Antibody Fv design against the FDX-ACB domain of Porphyromonas gingivalis phenylalanine--tRNA ligase beta subunit

Target sequence: PRFPEVKRDLALLLDKAVSFAEIESLARGCEKKLLRRVELFDVYEGKNLPAGKKSYAVSFFLRNDEKTLNDKQIEAIMAKIRTTLEQKLGAQLR

Starting Fv: VH: QVQLVQSGAEVKKPGSSVKVSCEASGVSFDDLEISWVRQAPGQGLEWMGGIDLFLGTRNYAQKFQGRVTITADGLTSTVYMELSRLRSEDTAVYFCARFGGEAFDFGEEGAIWGQGTMVTVSA VL: DIQMTQSPSSLSASVGDRVTITCRASQSIGFFVNWYQQKPGKAPSLLIFSADRLNSGVPSRFSGSGSGTDFTLTISSLQPEDFATYYCQQAFEDGDTFGQGTKVEIK

Backbone model:
Amino acid sequence: PRFPEVKRDLALLLDKAVSFAEIESLARGCEKKLLRRVELFDVYEGKNLPAGKKSYAVSFFLRNDEKTLNDKQIEAIMAKIRTTLEQKLGAQLR
Amino acid sequence: QVQLVQSGAEVKKPGSSVKVSCEASGVSFDDLEISWVRQAPGQGLEWMGGIDLFLGTRNYAQKFQGRVTITADGLTSTVYMELSRLRSEDTAVYFCARFGGEAFDFGEEGAIWGQGTMVTVSA
Amino acid sequence: DIQMTQSPSSLSASVGDRVTITCRASQSIGFFVNWYQQKPGKAPSLLIFSADRLNSGVPSRFSGSGSGTDFTLTISSLQPEDFATYYCQQAFEDGDTFGQGTKVEIK
Repeated sequence: PRFPEVKRDLALLLDKAVSFAEIESLARGCEKKLLRRVELFDVYEGKNLPAGKKSYAVSFFLRNDEKTLNDKQIEAIMAKIRTTLEQKLGAQLR
Repeated sequence: QVQLVQSGAEVKKPGSSVKVSCEASGVSFDDLEISWVRQAPGQGLEWMGGIDLFLGTRNYAQKFQGRVTITADGLTSTVYMELSRLRSEDTAVYFCARFGGEAFDFGEEGAIWGQGTMVTVSA
Repeated sequence: DIQMTQSPSSLSASVGDRVTITCRASQSIGFFVNWYQQKPGKAPSLLIFSADRLNSGVPSRFSGSGSGTDFTLTISSLQPEDFATYYCQQAFEDGDTFGQGTKVEIK
């Protein structure tokens, strides 16, 4: 591709009932065009977490086919995703 | 506070084009996401297309692909919508809008709409 | 394209009535629904965003609910200024499609 894909990761502390599908759906609604894919790449449900919680590590892949995304644009997209996950799913960043 | 002010009403002949302007104030022009929505008399709202000035992206409703062009001029803080090959069913009020809908972008102002531009296409 | 189907297309109600308007998306769209009010000759105004969040300055008699495919706008006690047309809008994918509208009229 002419322009680089950017990967950004979030580590999310979540209620066990929250599904990855919910995270992906909310993230895609936050950025309809430049968010290319969302991947769950690590899951932890061990005893070092508060009761009823789990941890997901999620990658967000961003690309603009017309120009390279700069750090300001990437952060704006990620801030919107993070805020939405916090408000709608009760996610906490780790 | 954000305001969107549109150009005045137009009367056009079939086959011609119309270009409606939408001047933004009260916010950095480069941070705007602007959509165009029309409403034929007595009808509902129909989304036509949009431009995200910060991210540099555009999209158009499939119905209008090839007939609508959305452009921007940062020097005048103005977004334009041009609709070509007009026909009588294009008679409508055309609105520009900054839709709220993102979880953190709403601020106190929410969605901001221009006042509308009546375009009449008469044979 | 995601289709948004509103019902009813119109209704008649009296001041003080509880009014419920529904909107169904053709596929799951999470919480990405906005609701607008439009009075004749005016631009629409935002009432509810993200399915259930009240826009600043909107009276608390308005509320929204739902997720996925089924969404509801409720006016708990209809006031004279609430006679208007109401639209839902999906904000999940490009195209920001609107429902056909619901006209709320004086009985």

Antibody residues carry H: or L: for the heavy or light chain, and target residues have no prefix. Numbering is sequential along each chain. All structures and binding effects here are computed, not measured.

The site spans two helices and nearby loops, with hydrophobic residues set among many lysines. At the start, H:Phe54 and H:Leu55 of CDR-H2 cover Leu34, Lys72, Gln73, Ala76 and Ile77, while L:Phe31 and L:Phe32 of CDR-L1 meet Leu26. H:Phe104 rests against Lys80, and salt bridges join L:Asp96 to Lys32 and L:Asp52 to Lys88. Each candidate is made from, and compared with, the best design so far, called the incumbent.

When H:F54D is introduced, the predicted complex is far weaker. The phenylalanine lies against Lys72, Gln73 and Ala76, with a backbone hydrogen bond to Gln73, whereas the candidate cannot be placed reliably. A short, charged aspartate probably cannot replace that nonpolar cover, even beside a lysine. The starting design remains the incumbent.

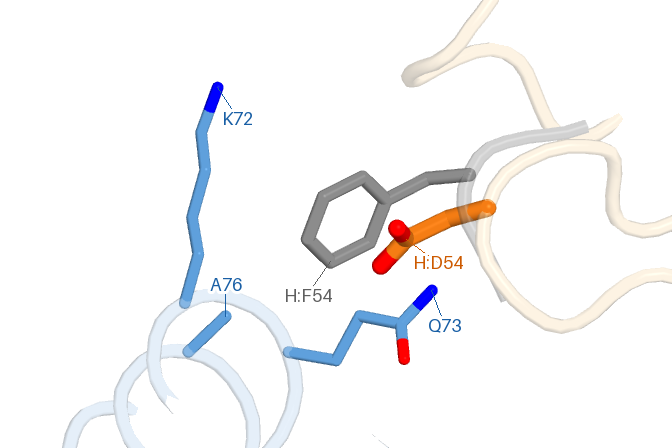
H:F54D laid onto the earlier pose by Lys72, Gln73 and Ala76, with the old side chain gray, the new one orange and target residues blue. Dashes in these pictures mark polar contacts in a single prediction; the description keeps to bonds found in a majority of the models.

For the H:G56E/L:F92Y variant, the computed strength of binding grows. H:Gly56 in CDR-H2 has no lasting contact, but glutamate reaches Lys67 and forms a salt bridge. In CDR-L3, tyrosine keeps the old ring's contacts with Ser25 and Gly29 and adds Arg28. Either the charge pairing or the wider contact could account for the gain, and both swaps enter the incumbent.

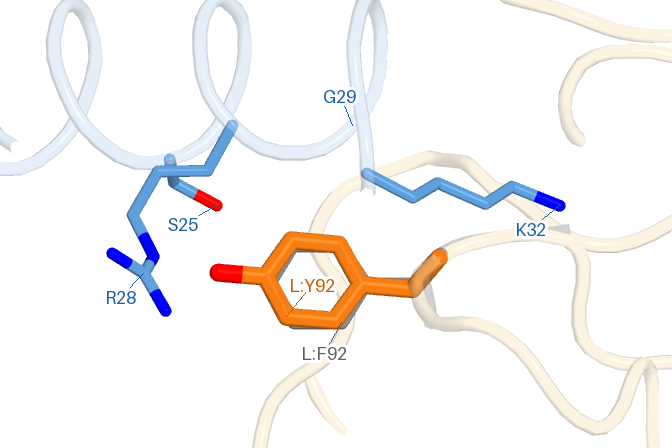
L:F92Y with Ser25, Arg28, Gly29 and Lys32.

With H:A103G, modelled binding holds about steady. This CDR-H3 alanine only grazes Gln87 and Lys88, and glycine is similarly marginal at Lys80 and Thr84, so the methyl group seems to contribute little. Elsewhere, L:Asp94 meets Lys33 and H:Glu102 leaves Lys80. The swap is not kept.

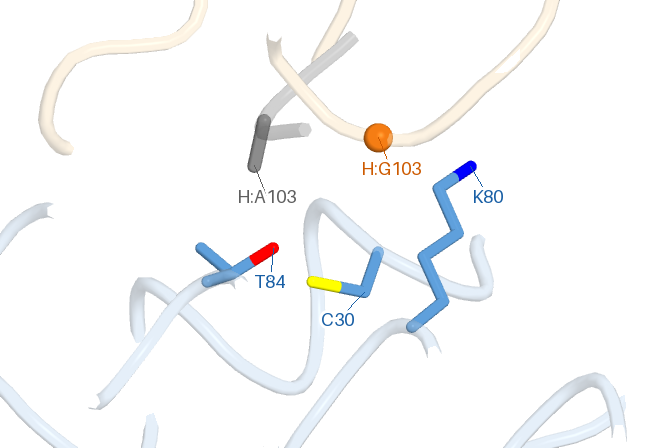
H:A103G with Cys30, Lys80 and Thr84.

The H:L55W/L:S50Y variant's affinity is estimated to be far lower than the incumbent's. H:Leu55 fits against Leu34, Gln73 and Ile77, while L:Ser50 in CDR-L2 just brushes Lys88. No dependable pose emerges with the larger rings. Tryptophan may overfill the leucine's space, although the tyrosine could also interfere.

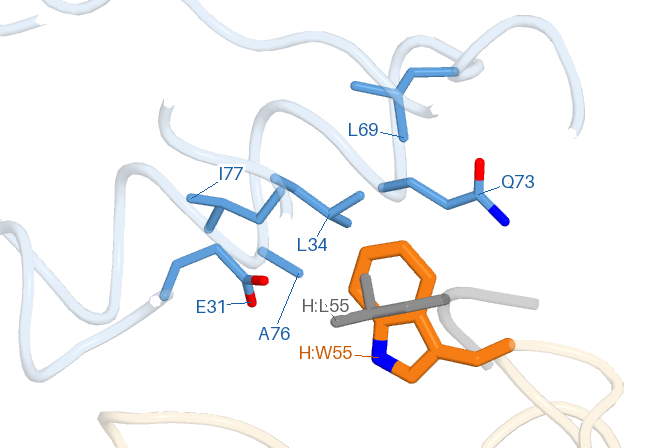
H:L55W among Leu34, Gln73, Ala76 and Ile77.

When H:F54L/L:R53G is introduced, the complex is predicted to be about as tight as before. Leucine keeps the Lys72 contact and the backbone bond to Gln73, but loses the ring's packing against Gln73 and Ala76. Glycine in CDR-L2 removes the arginine's faint contacts with Gln87 and Lys88, while H:Phe106 gains Gln87 and H:Glu102 loses Lys80. The swaps may offset each other, and neither is kept.

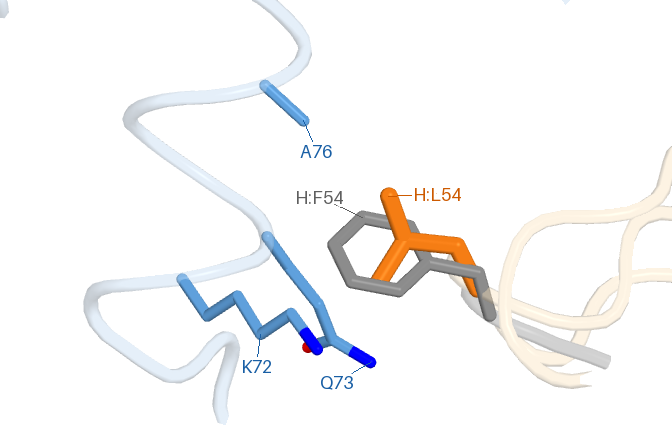
H:F54L with Lys72, Gln73 and Ala76.

For the H:F54H/L:F32I variant, predicted binding strength shrinks sharply. The swaps alter both the ring over Lys72, Gln73 and Ala76 and the ring against Leu26 and Gly29, and the candidate's placement is uncertain. Histidine is more polar and isoleucine lacks a flat face, so either might spoil the fit.

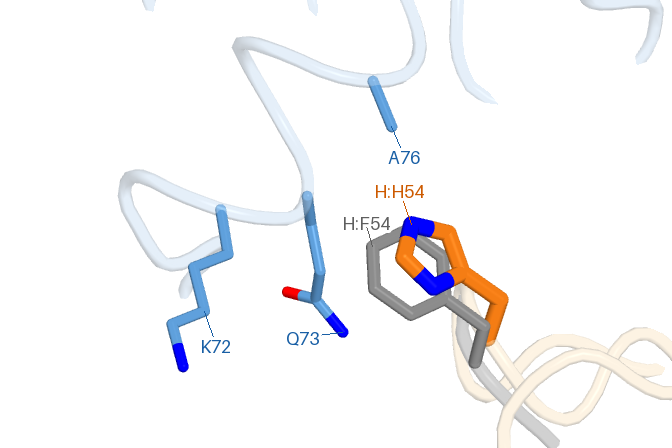
H:F54H with Lys72, Gln73 and Ala76.

With H:T57A/L:E93S, computed binding improves. Alanine in CDR-H2 stays against Leu34 but gives up threonine's contact with Lys33, and serine in CDR-L3 skims Lys32 as glutamate does. Nearby, H:Leu55 and H:Glu56 gain backbone hydrogen bonds to Asn64, and H:Glu33 pairs with Lys33. The links from H:Arg58 to Lys33, H:Glu102 to Lys80 and L:Asp52 to Lys88 are lost. A smaller side chain may let CDR-H2 settle differently, though neither swap is tested alone. Both join the incumbent.

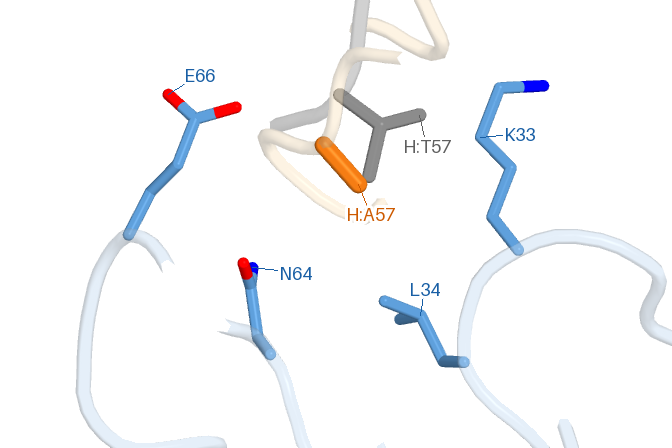
H:T57A with Lys33, Leu34, Asn64 and Glu66.

The affinity of H:D105Q/L:R53D is estimated to be far below the incumbent's. H:Asp105 in CDR-H3 has no regular partner, and L:Arg53 sits near the like charge of Lys88. Reversing that charge looks helpful on paper, yet the candidate finds no convincing pose. The contacts do not explain the loss.

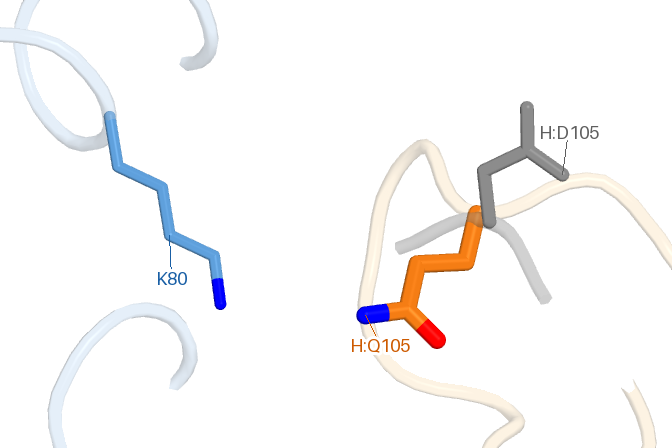
H:D105Q with Lys80.

When H:A57L/L:F31Y is introduced, the modelled complex is weaker. Leucine touches Lys33 as well as Leu34, and tyrosine keeps phenylalanine's contacts with Leu26 and Lys88. CDR-L2 gains polar links to Gln87 and Lys88, but the backbone bonds to Asn64 and the H:Glu33 salt bridge disappear. This fits the idea that bulk at H:57 unseats CDR-H2, without ruling out a cost from the tyrosine.

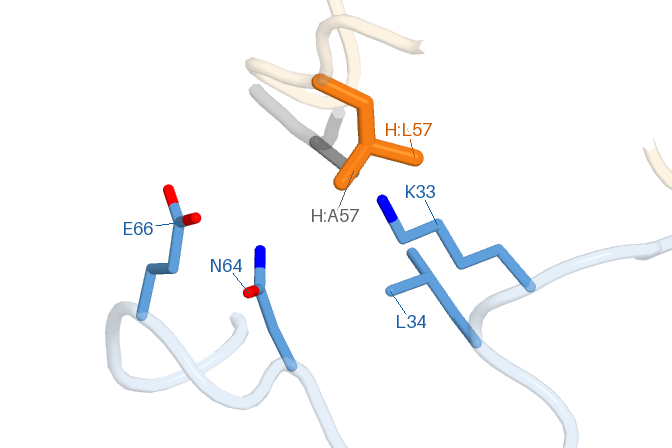
H:A57L with Lys33, Leu34, Asn64 and Glu66.

For the L:A91Y/L:S93D variant, the expected strength of binding falls steeply. In CDR-L3, L:Ala91 lightly touches Gly29 and Lys32; tyrosine makes a backbone hydrogen bond to Lys32, while aspartate, like serine, hardly reaches that lysine. L:Tyr92 gains Gly29, but the heavy chain loses contacts with Lys33, Leu34 and Glu66. The added bulk may shift the Fv at the heavy chain's expense.

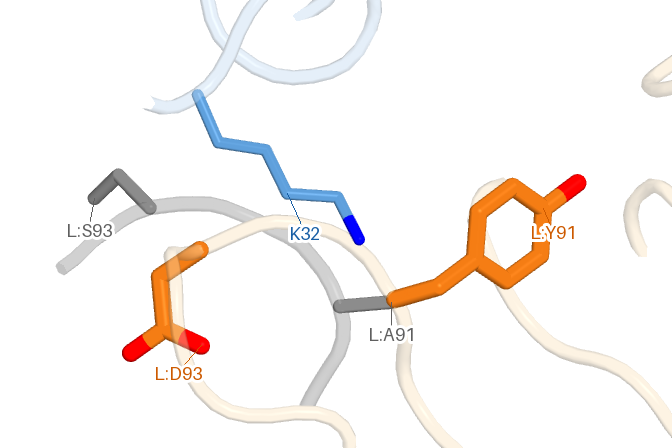
L:A91Y/L:S93D with Lys32.

With H:F54L alone, predicted binding weakens greatly. Leucine retains Lys72, Ala76 and the backbone bond to Gln73, but no longer lies against Gln73. The Asn64 bonds and the H:Glu33 salt bridge go too, and new salt bridges to Lys72 and Lys88 apparently do not compensate. The ring seems to help seat the loop. The earlier tolerance of leucine may reflect the accompanying L:R53G or the different incumbent.

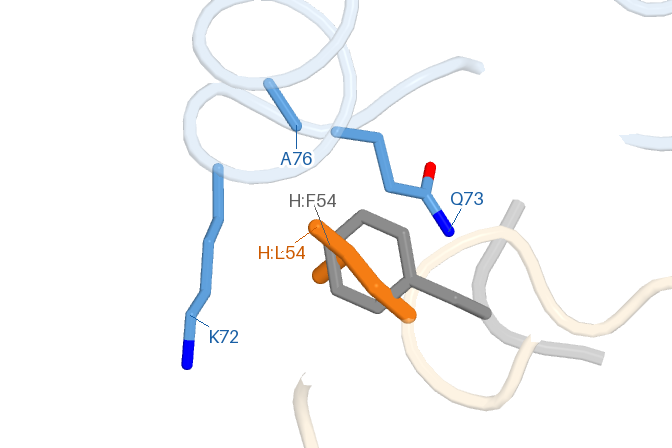
H:F54L beside Lys72, Gln73 and Ala76.

The H:G50P/L:R53Y variant's estimated affinity is much lower than the incumbent's. Tyrosine rests on Lys88 in place of a like charge, while proline loses glycine's slight contact with Lys33. H:Glu102 regains Lys80, but H:Ala57 leaves Leu34. Proline may distort the base of CDR-H2, though its effect cannot be separated from the tyrosine's.

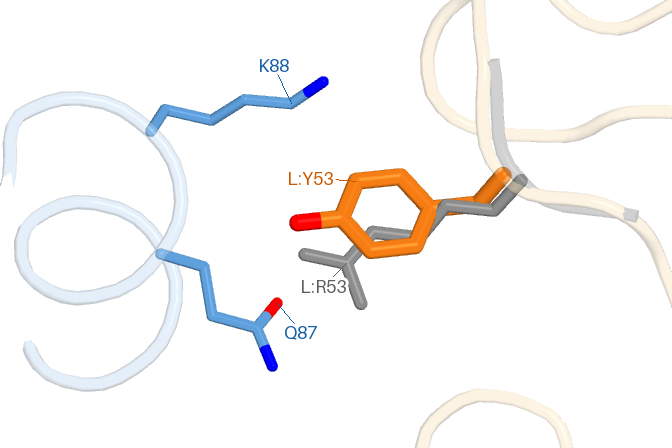
L:R53Y by Gln87 and Lys88, with the old binder laid onto the new pose.

When H:D105Q/H:F106V is introduced, the computed complex is about as strong as the incumbent's. Neither CDR-H3 position engages the target consistently before or after, and the swaps are not kept. Tolerance of H:D105Q here suggests that L:R53D drives the loss in their earlier pairing.

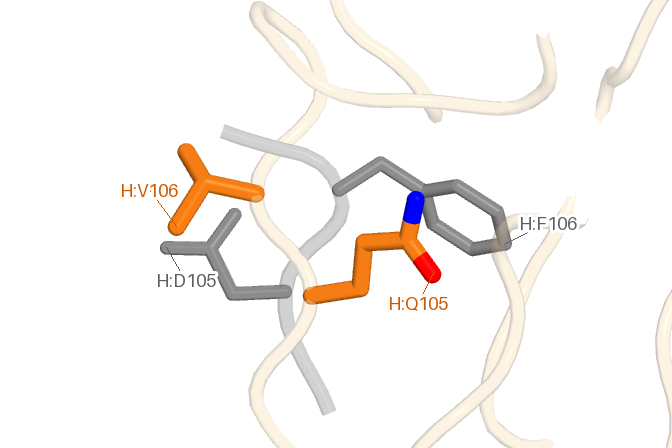
H:D105Q/H:F106V, with no target residue near enough to draw.

For the H:R58Q/L:F32R variant, modelled binding strength drops heavily. H:Arg58 in CDR-H2 holds Glu66 through a salt bridge and a backbone hydrogen bond, and L:Phe32 covers Leu26 and Gly29. The candidate has no trustworthy pose. Glutamine cannot form the salt bridge, and arginine brings positive charge to a nonpolar patch among lysines, so both are plausible causes.

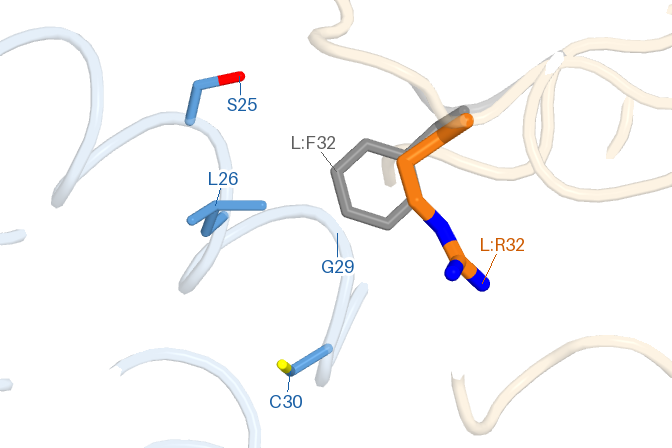
L:F32R laid onto the earlier pose by Ser25, Leu26, Gly29 and Cys30.

With H:L55Y/L:S93A, binding is predicted to weaken severely. H:Leu55 nestles against Leu34, Gln73 and Ile77 and has a backbone bond to Asn64, whereas L:Ser93 scarcely meets Lys32. The new contacts cannot be assigned with confidence. As with tryptophan, crowding at H:55 is the likelier cause, although neither aromatic swap is tried alone.

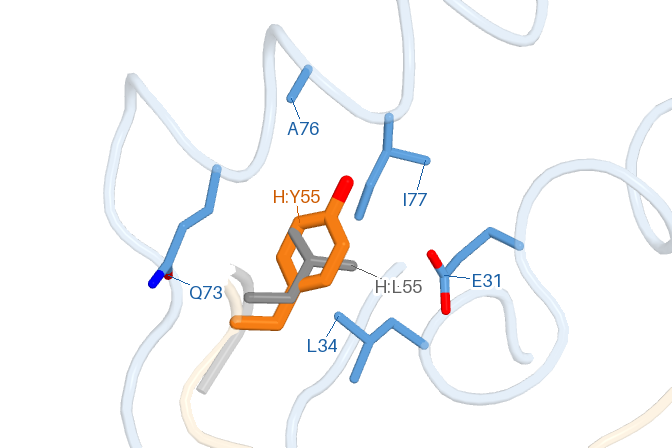
H:L55Y among Glu31, Leu34, Gln73 and Ile77.

The L:Y92H variant's affinity is estimated to be higher than the incumbent's. Tyrosine lies against Ser25 and Arg28, whereas histidine hydrogen-bonds to the backbone and side chain of Ser25 and rests on Gly29. The smaller polar ring appears to suit this helix face, where serine and glycine leave the backbone accessible. L:Arg53 also ceases to sit close to Lys88. The swap is kept.

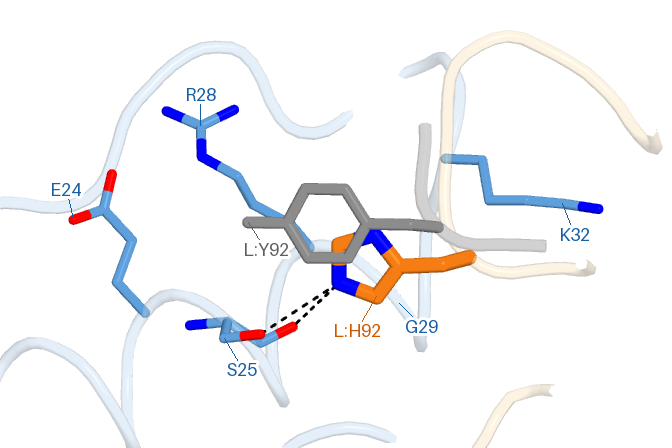
L:Y92H with Ser25, Arg28 and Gly29.

The best design overall carries H:G56E/H:T57A/L:F92H/L:E93S relative to the start. It is predicted to bind far better than the starting Fv, with moderate confidence in the modelled interface.

Final Fv: VH: QVQLVQSGAEVKKPGSSVKVSCEASGVSFDDLEISWVRQAPGQGLEWMGGIDLFLEARNYAQKFQGRVTITADGLTSTVYMELSRLRSEDTAVYFCARFGGEAFDFGEEGAIWGQGTMVTVSA VL: DIQMTQSPSSLSASVGDRVTITCRASQSIGFFVNWYQQKPGKAPSLLIFSADRLNSGVPSRFSGSGSGTDFTLTISSLQPEDFATYYCQQAHSDGDTFGQGTKVEIK

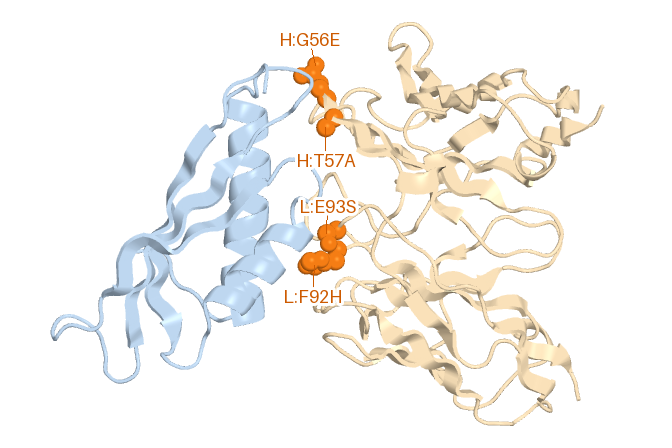
The final complex, with the target pale blue, the binder pale orange and side chains that differ from the start as orange spheres.

The predictions favor a binder that covers the nonpolar patches with closely fitted side chains: phenylalanine at H:54 over Gln73 and Ala76, leucine at H:55 against Leu34 and Ile77, and phenylalanines at L:31 and L:32 on Leu26. Around these, they favor complementary charges, with H:Glu56 at Lys67, H:Arg58 at Glu66, H:Glu102 at Lys80 and L:Asp96 at Lys32. A small residue at H:57 accompanies backbone bonding to Asn64, and histidine at L:92 supplies hydrogen bonds to Ser25. Single swaps support the choices at H:54 and L:92, while the rest rely on paired swaps or contacts alone.

The predictions argue against smaller or more polar residues at H:54 and, less directly, against large rings at H:55 or L:91, bulk at H:57, proline at H:50 and loss of the L:32 ring. Despite the many lysines, added negative charge is no general remedy: it appears useful where it reaches a partner without displacing a packed side chain.